Biochemist: The target is a WXG100 family type VII secretion target from Cyanophyceae.

Target sequence: MSEYDQRQLHLMSEYIKEFEQGKLKLESLIDTLEALMVSLQTTEASWKDAFESEWWTLEQLYAVALEQSETNLLSSSRDAIDETIVNMKHLLGEVLSPKAALGV

Starting nanobody: EVQLVESGGGLVQPGGSLRLSCVGSGRRFRALSMGWYRQAPGQEPEFLARINPLGETTYADSVKGRFTISRDLAKSTVYLQMDYLKPEDTAVYYCNAISLRYGVDAWGQGTQVTVSS

Here is the predicted structure of the unmutated complex.
Amino acid sequence: MSEYDQRQLHLMSEYIKEFEQGKLKLESLIDTLEALMVSLQTTEASWKDAFESEWWTLEQLYAVALEQSETNLLSSSRDAIDETIVNMKHLLGEVLSPKAALGV
Amino acid sequence: EVQLVESGGGLVQPGGSLRLSCVGSGRRFRALSMGWYRQAPGQEPEFLARINPLGETTYADSVKGRFTISRDLAKSTVYLQMDYLKPEDTAVYYCNAISLRYGVDAWGQGTQVTVSS
């Protein structure tokens, strides 16, 4: 995995952390993760497909919450958003692990 | 831009069935709220069914139990299965796509459905 892709993946982890800390709004997280995900050059296609699937879940949850109202976002979708965030963090943790970087 | 193309309309006998298709364009199809409407000559447009980005469906009372909306995300297609068709179902059927996030309010050109013996 290239040094460029390693930096992009670490940025993805950092933006997720900022969202969890309330420093980044959900819409901004969705847009930023999309840009970083599509910039990856050497990361395995299977990993990118798995992360994109979680990204679509997050995007679809936000789209529906927006249709229902801003006030419903926090009450009706929070558990599903939290689960998706956990899945994204798991995927990032796996791809950034030293064993994965060694290709074993 | 989102473009929508309906198909599957035609002439059918009362009690028959048809499946309408609406093929959408653009990479954001999964984020669209997709719906079906119809309009008979001289009448106001009528809402029939909607499927939201999470796959949740809503139906007008007039068609509940007879019409089914569904989608195939891999084909960027939404469907309207119409069963037990009646002469009063005769209309032009329109597909609609809405997204508040992306500012989408797109319509197809329509497909004619005629229910007649």

Structural biologist: Every structure and binding outcome here comes from computation, not from measurement.

Biochemist: Numbering sequentially along each chain, the first edit is Asn52Ile, where the binder's CDR2 rests against target Val64. How does it fare?

Structural biologist: It underperforms in silico, so the starting design remains the parent, the best design so far. The variant has no reliable pose, but a branched, nonpolar side chain may fit this loop poorly, even beside a valine.

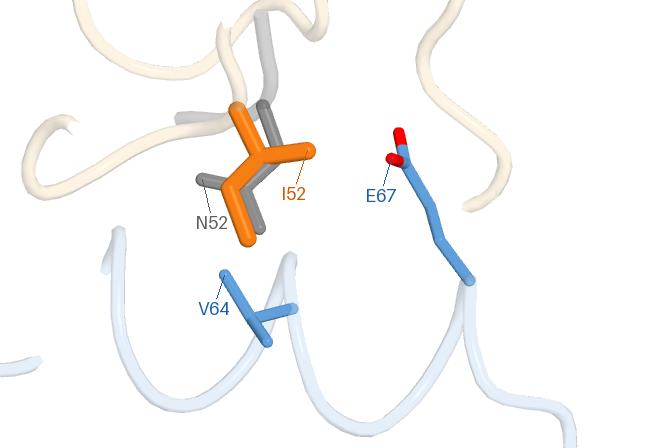
Asn52Ile near target Val64 and Glu67, with the old side chain gray, the new one orange and target residues blue. The close-ups each come from a single predicted structure, whose polar contacts are dashed; only those that persist from model to model count as bonds in the text.

Biochemist: In CDR1, Arg30 lies against target Trp56 and makes a backbone hydrogen bond to target Gln60. What about Arg30Gln?

Structural biologist: It is predicted to be harmless but no improvement, and the parent stays. Glutamine keeps both contacts, suggesting that neither needs a positive charge.

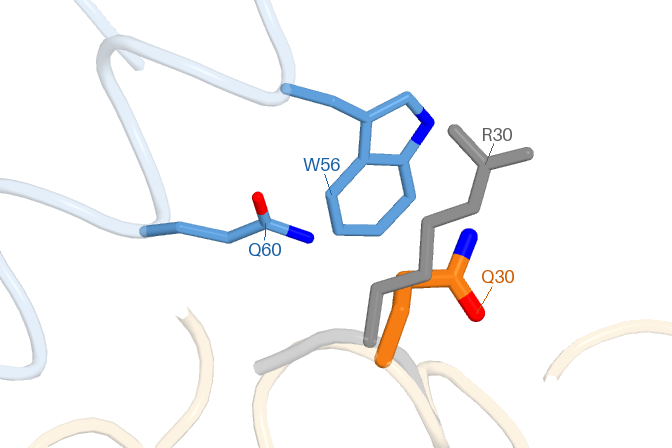
Arg30Gln beside target Trp56 and Gln60.

Biochemist: Arg101 in CDR3 forms salt bridges with target Glu27, Asp31 and Glu59, and leans on target Tyr62. What does Arg101Trp do?

Structural biologist: The variant underperforms in silico and is dropped. Its placement is uncertain, but tryptophan presumably cannot replace a positive charge among clustered carboxylates.

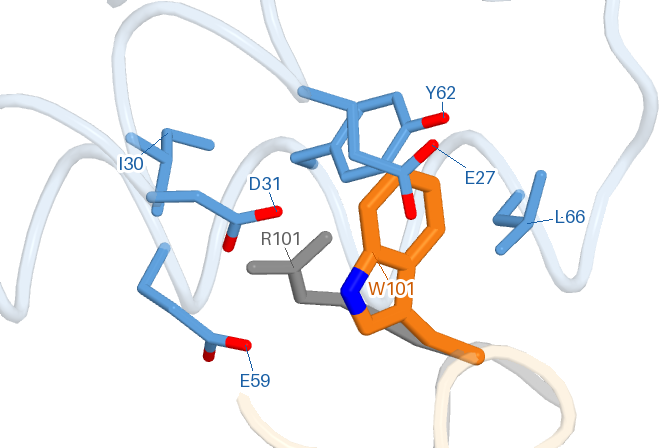
Arg101Trp laid onto the parent's pose, near target Glu27, Asp31, Glu59 and Tyr62.

Biochemist: And Ile98Val, at a CDR3 residue that only grazes target Glu67?

Structural biologist: It comes out level with the parent in silico and is not kept. Valine is just as marginal a contact, which may explain the tolerance. Binder Pro53 loses touch with target Ala63 at no evident cost.

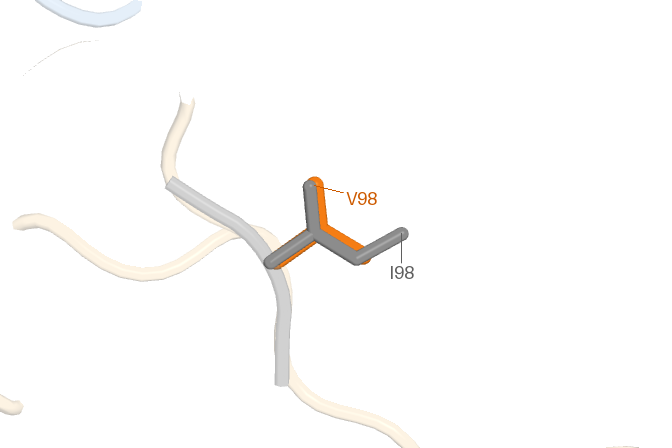
Ile98Val, with no target residue close enough to be drawn.

Biochemist: Arg27 in CDR1 pairs with target Glu34, while Pro53 in CDR2 sits against target Gln60, Ala63 and Val64. What happens with Arg27Gly plus Pro53His?

Structural biologist: Together they are predicted to be harmful, and the parent stands. No dependable pose emerges. Removing a charge could be responsible, as could replacing a compact, rigid proline, and this variant cannot separate the two.

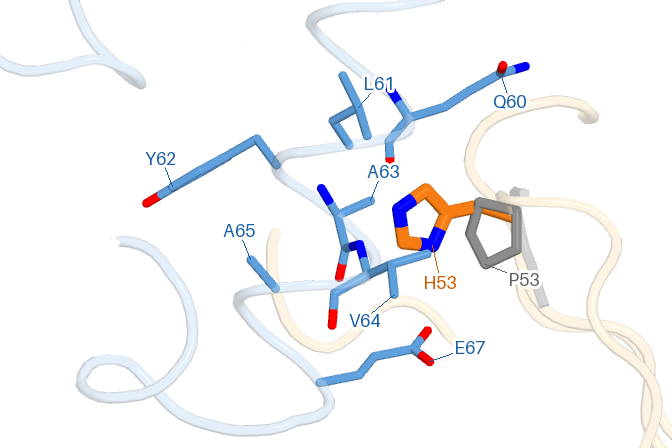
Pro53His laid onto the parent's pose, near target Gln60, Ala63 and Val64.

Biochemist: How about Ile98Met with Arg101Thr, changing both the residue skimming target Glu67 and the arginine in the target's acidic cluster?

Structural biologist: This pair underperforms in silico, so neither is kept. The new contacts cannot be trusted. Threonine seems too short and neutral to stand in for arginine, though methionine may share the blame.

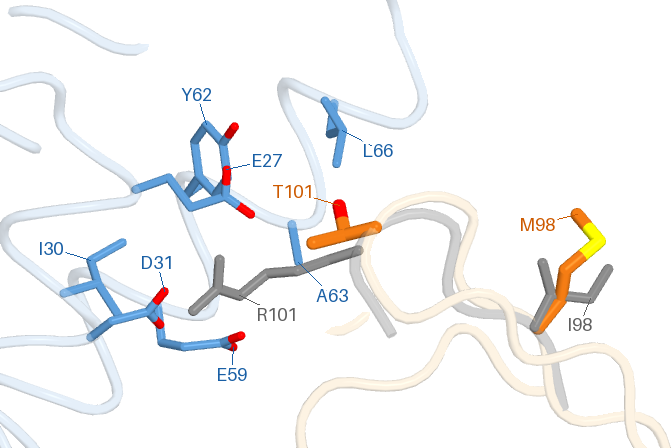
Arg101Thr and Ile98Met laid onto the parent's pose, with target Glu27, Asp31, Glu59 and Tyr62.

Biochemist: Arg28 in CDR1 has a salt bridge to target Glu34. What comes of Arg28Tyr?

Structural biologist: It outperforms the parent in silico and takes its place. Tyrosine hydrogen-bonds to target Glu34 and packs against both it and target Trp56, while binder Arg27 gains a salt bridge to target Glu52. A ring bearing a hydroxyl probably suits this mix of acidic and aromatic surface.

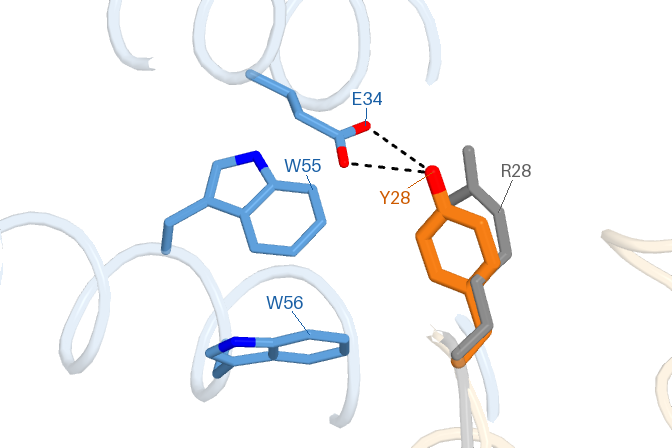
Arg28Tyr beside target Glu34, Trp55 and Trp56.

Biochemist: Ser33 in CDR1 hydrogen-bonds to target Glu67, and binder Arg101 still bridges the acidic cluster. What of Ser33Val with Arg101Asn?

Structural biologist: The combination is predicted to be very harmful and is discarded. There is no credible pose to inspect, but valine lacks serine's hydroxyl and asparagine lacks arginine's charge and reach, so either loss could matter.

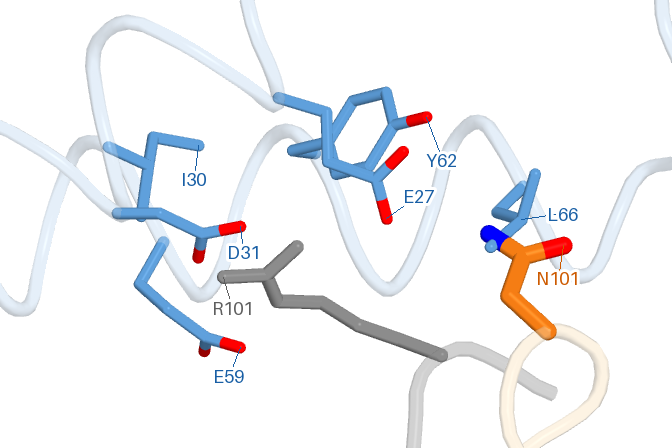
Arg101Asn laid onto the parent's pose, near target Glu27, Asp31, Glu59 and Tyr62.

Biochemist: Tyr102 in CDR3 lies against target Glu59 and hydrogen-bonds to it. How does Tyr102Phe compare?

Structural biologist: It is predicted to be helpful, giving a new parent. The ring still meets target Glu59, without the hydrogen bond. That bond appears dispensable, but the contacts do not explain the gain.

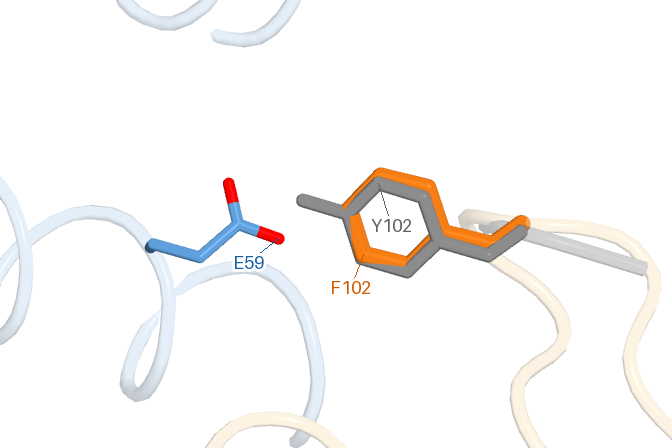
Tyr102Phe beside target Glu59.

Biochemist: Binder Asn52 still touches target Val64. What does Asn52Pro do?

Structural biologist: It underperforms badly in silico, and asparagine stays. The variant cannot be placed with confidence. Since isoleucine also does poorly, the loop may depend on asparagine's shape or polarity, and proline may additionally strain the backbone.

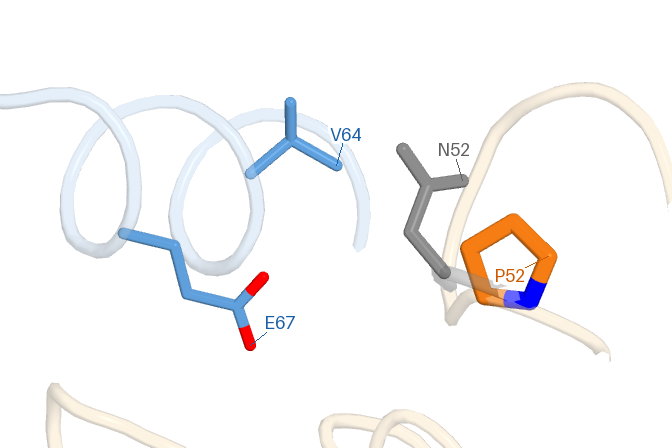
Asn52Pro near target Val64 and Glu67.

Biochemist: In CDR3, Ile98 hardly reaches target Glu67, and Leu100 now rests on target Leu66. What about Ile98Gly with Leu100Lys?

Structural biologist: This variant outperforms the parent in silico, and both edits carry forward. Lys100 lies along target Leu66 and Glu67, with a backbone hydrogen bond to the latter. Gly98 remains peripheral, and binder Arg101 gains contact with target Ala63. Lysine may suit the acidic surroundings, or glycine may let the loop settle, but neither can be credited alone.

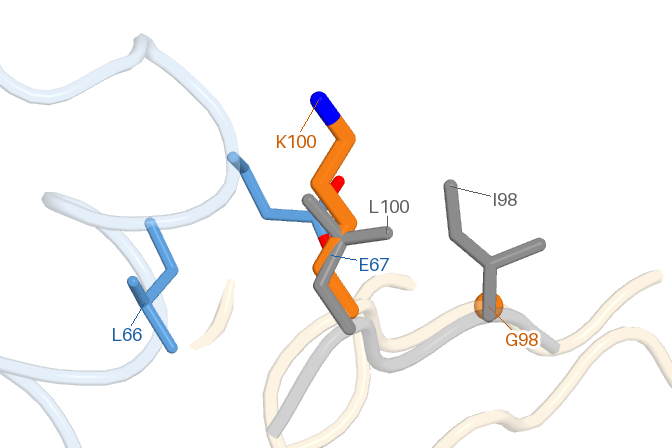
Leu100Lys and Ile98Gly with target Leu66 and Glu67.

Biochemist: The parent's Phe102 presses against target Glu59. What is the result of Phe102Arg?

Structural biologist: The edit is predicted to be helpful and joins the parent. Arginine forms a salt bridge with target Glu59, probably a better match for a carboxylate than either neutral ring. Binder Arg101 shifts some packing from target Glu27 to Glu59 while keeping its salt bridges.

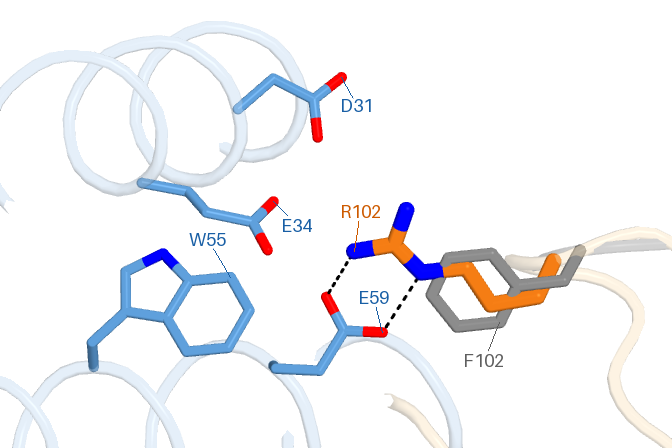
Phe102Arg among target Asp31, Glu34, Trp55 and Glu59.

Biochemist: Leu54 in CDR2 touches target Leu61 and Val64. Binder Arg101, besides its salt bridges, now lies against target Tyr62, Ala63 and Leu66. How do Leu54Met and Arg101Tyr fare together?

Structural biologist: They underperform by a wide margin in silico, leaving the parent unchanged. Methionine keeps leucine's contacts and adds target Gln60. Tyrosine packs broadly and hydrogen-bonds to target Asp31, which also gains a salt bridge from binder Arg102. Losing Arg101's salt bridges likely outweighs all this, although methionine's effect is not isolated.

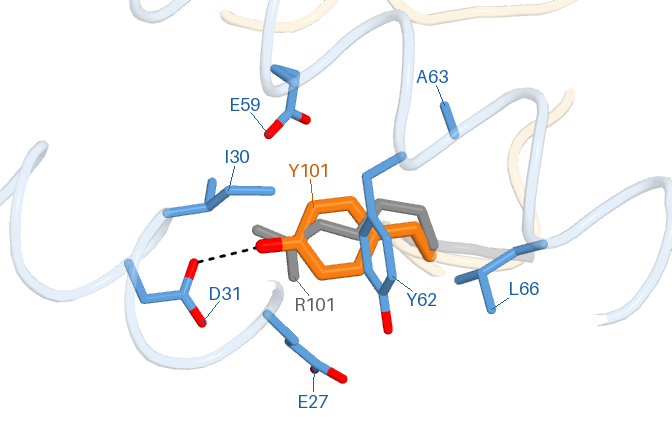
Arg101Tyr among target Glu27, Ile30, Asp31, Glu59, Tyr62 and Leu66.

Biochemist: Binder Tyr28 hydrogen-bonds to target Glu34 and now nestles against target Trp55 and Trp56. What about Tyr28His?

Structural biologist: That is predicted to be harmful, so tyrosine stays. Histidine keeps the contacts with target Glu34, and binder Arg102 gains a salt bridge there, but the smaller ring misses both tryptophans. This suggests that aromatic packing supplies much of tyrosine's advantage.

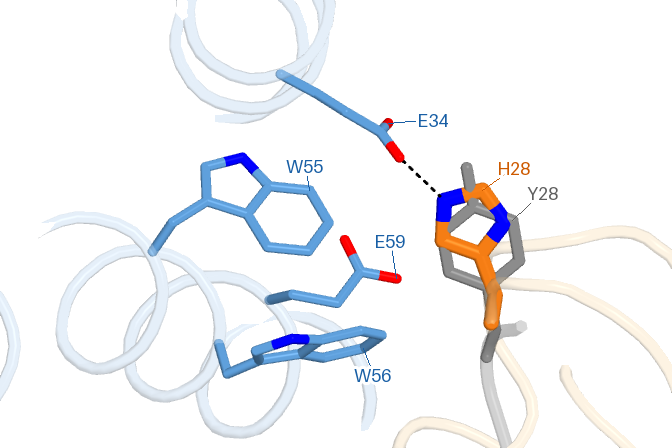
Tyr28His beside target Glu34, Trp55 and Trp56.

Biochemist: And Pro53Leu, where CDR2 meets target Gln60 and Val64?

Structural biologist: In silico it underperforms severely and is set aside. Leucine touches only target Val64, while binder Asn52 loses that same residue and binder Leu54 loses target Leu61. Proline probably holds the loop in a shape that positions its neighbors.

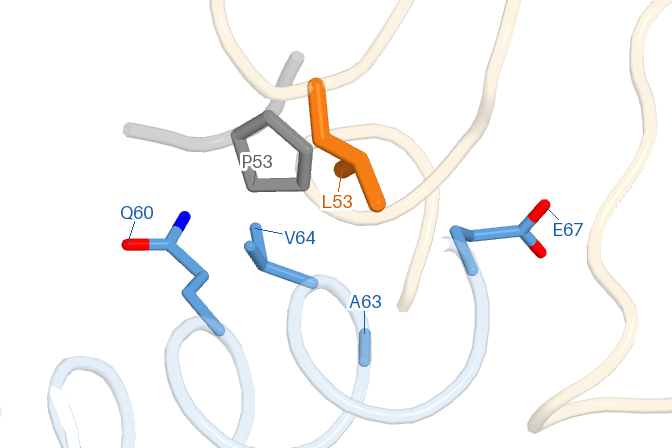
Pro53Leu near target Gln60, Ala63 and Val64.

Biochemist: With binder Tyr28 still against target Glu34, Trp55 and Trp56, what does Tyr28Pro do?

Structural biologist: It is predicted to be strongly harmful and is not adopted. Proline retains only target Trp56. Binder Arg27 loses its salt bridge to target Glu34, and binder Ala31 and Arg101 lose contact with target Glu59 and Ala63, respectively. Such scattered losses suggest a distorted CDR1 on top of the missing aromatic ring.

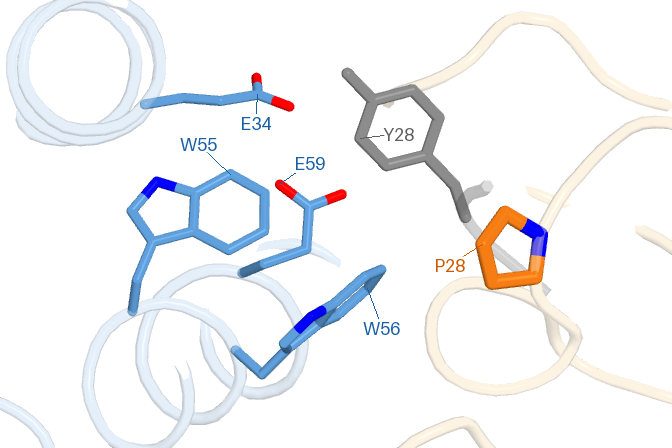
Tyr28Pro near target Glu34, Trp55, Trp56 and Glu59.

Biochemist: Which design is best overall?

Structural biologist: The one carrying Arg28Tyr, Ile98Gly, Leu100Lys and Tyr102Arg, the last reached by way of phenylalanine. It far outperforms the start in silico, though confidence in its predicted interface is only moderate.

Final sequence: EVQLVESGGGLVQPGGSLRLSCVGSGRYFRALSMGWYRQAPGQEPEFLARINPLGETTYADSVKGRFTISRDLAKSTVYLQMDYLKPEDTAVYYCNAGSKRRGVDAWGQGTQVTVSS

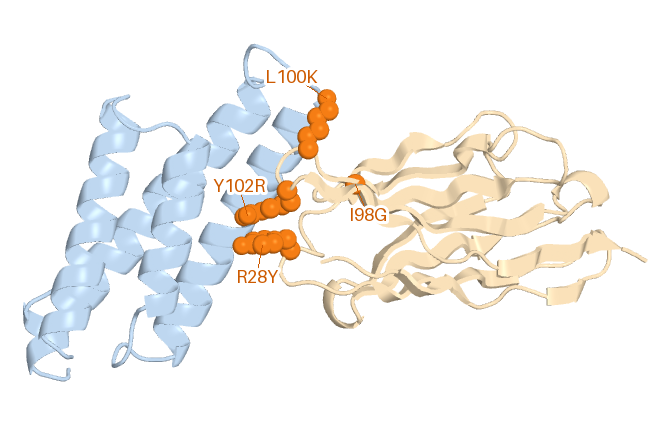
The whole final complex, with the target pale blue, the binder pale orange and side chains that differ from the start as orange spheres.

Biochemist: So what does this target want from a binder?

Structural biologist: The predictions favor well-placed positive charges against its acidic helical surface. Binder Arg101 spans target Glu27, Asp31 and Glu59, binder Arg102 reinforces the last of these, and binder Arg27 reaches target Glu34 and Glu52. Binder Ser33 and Arg50 supply polar partners for target Glu67. Lys100 and Gly98 in the binder are supported only as a pair.

Elsewhere, shape seems to count more than charge. At binder position 28 the predictions prefer tyrosine, which both hydrogen-bonds to target Glu34 and reaches the neighboring tryptophans, while position 30 accepts arginine or glutamine. In CDR2, they favor keeping Asn52 and Pro53, which sit with Leu54 around target Val64. They argue against histidine or proline at binder position 28, and against neutral replacements for Arg101, since every variant carrying one underperforms in silico.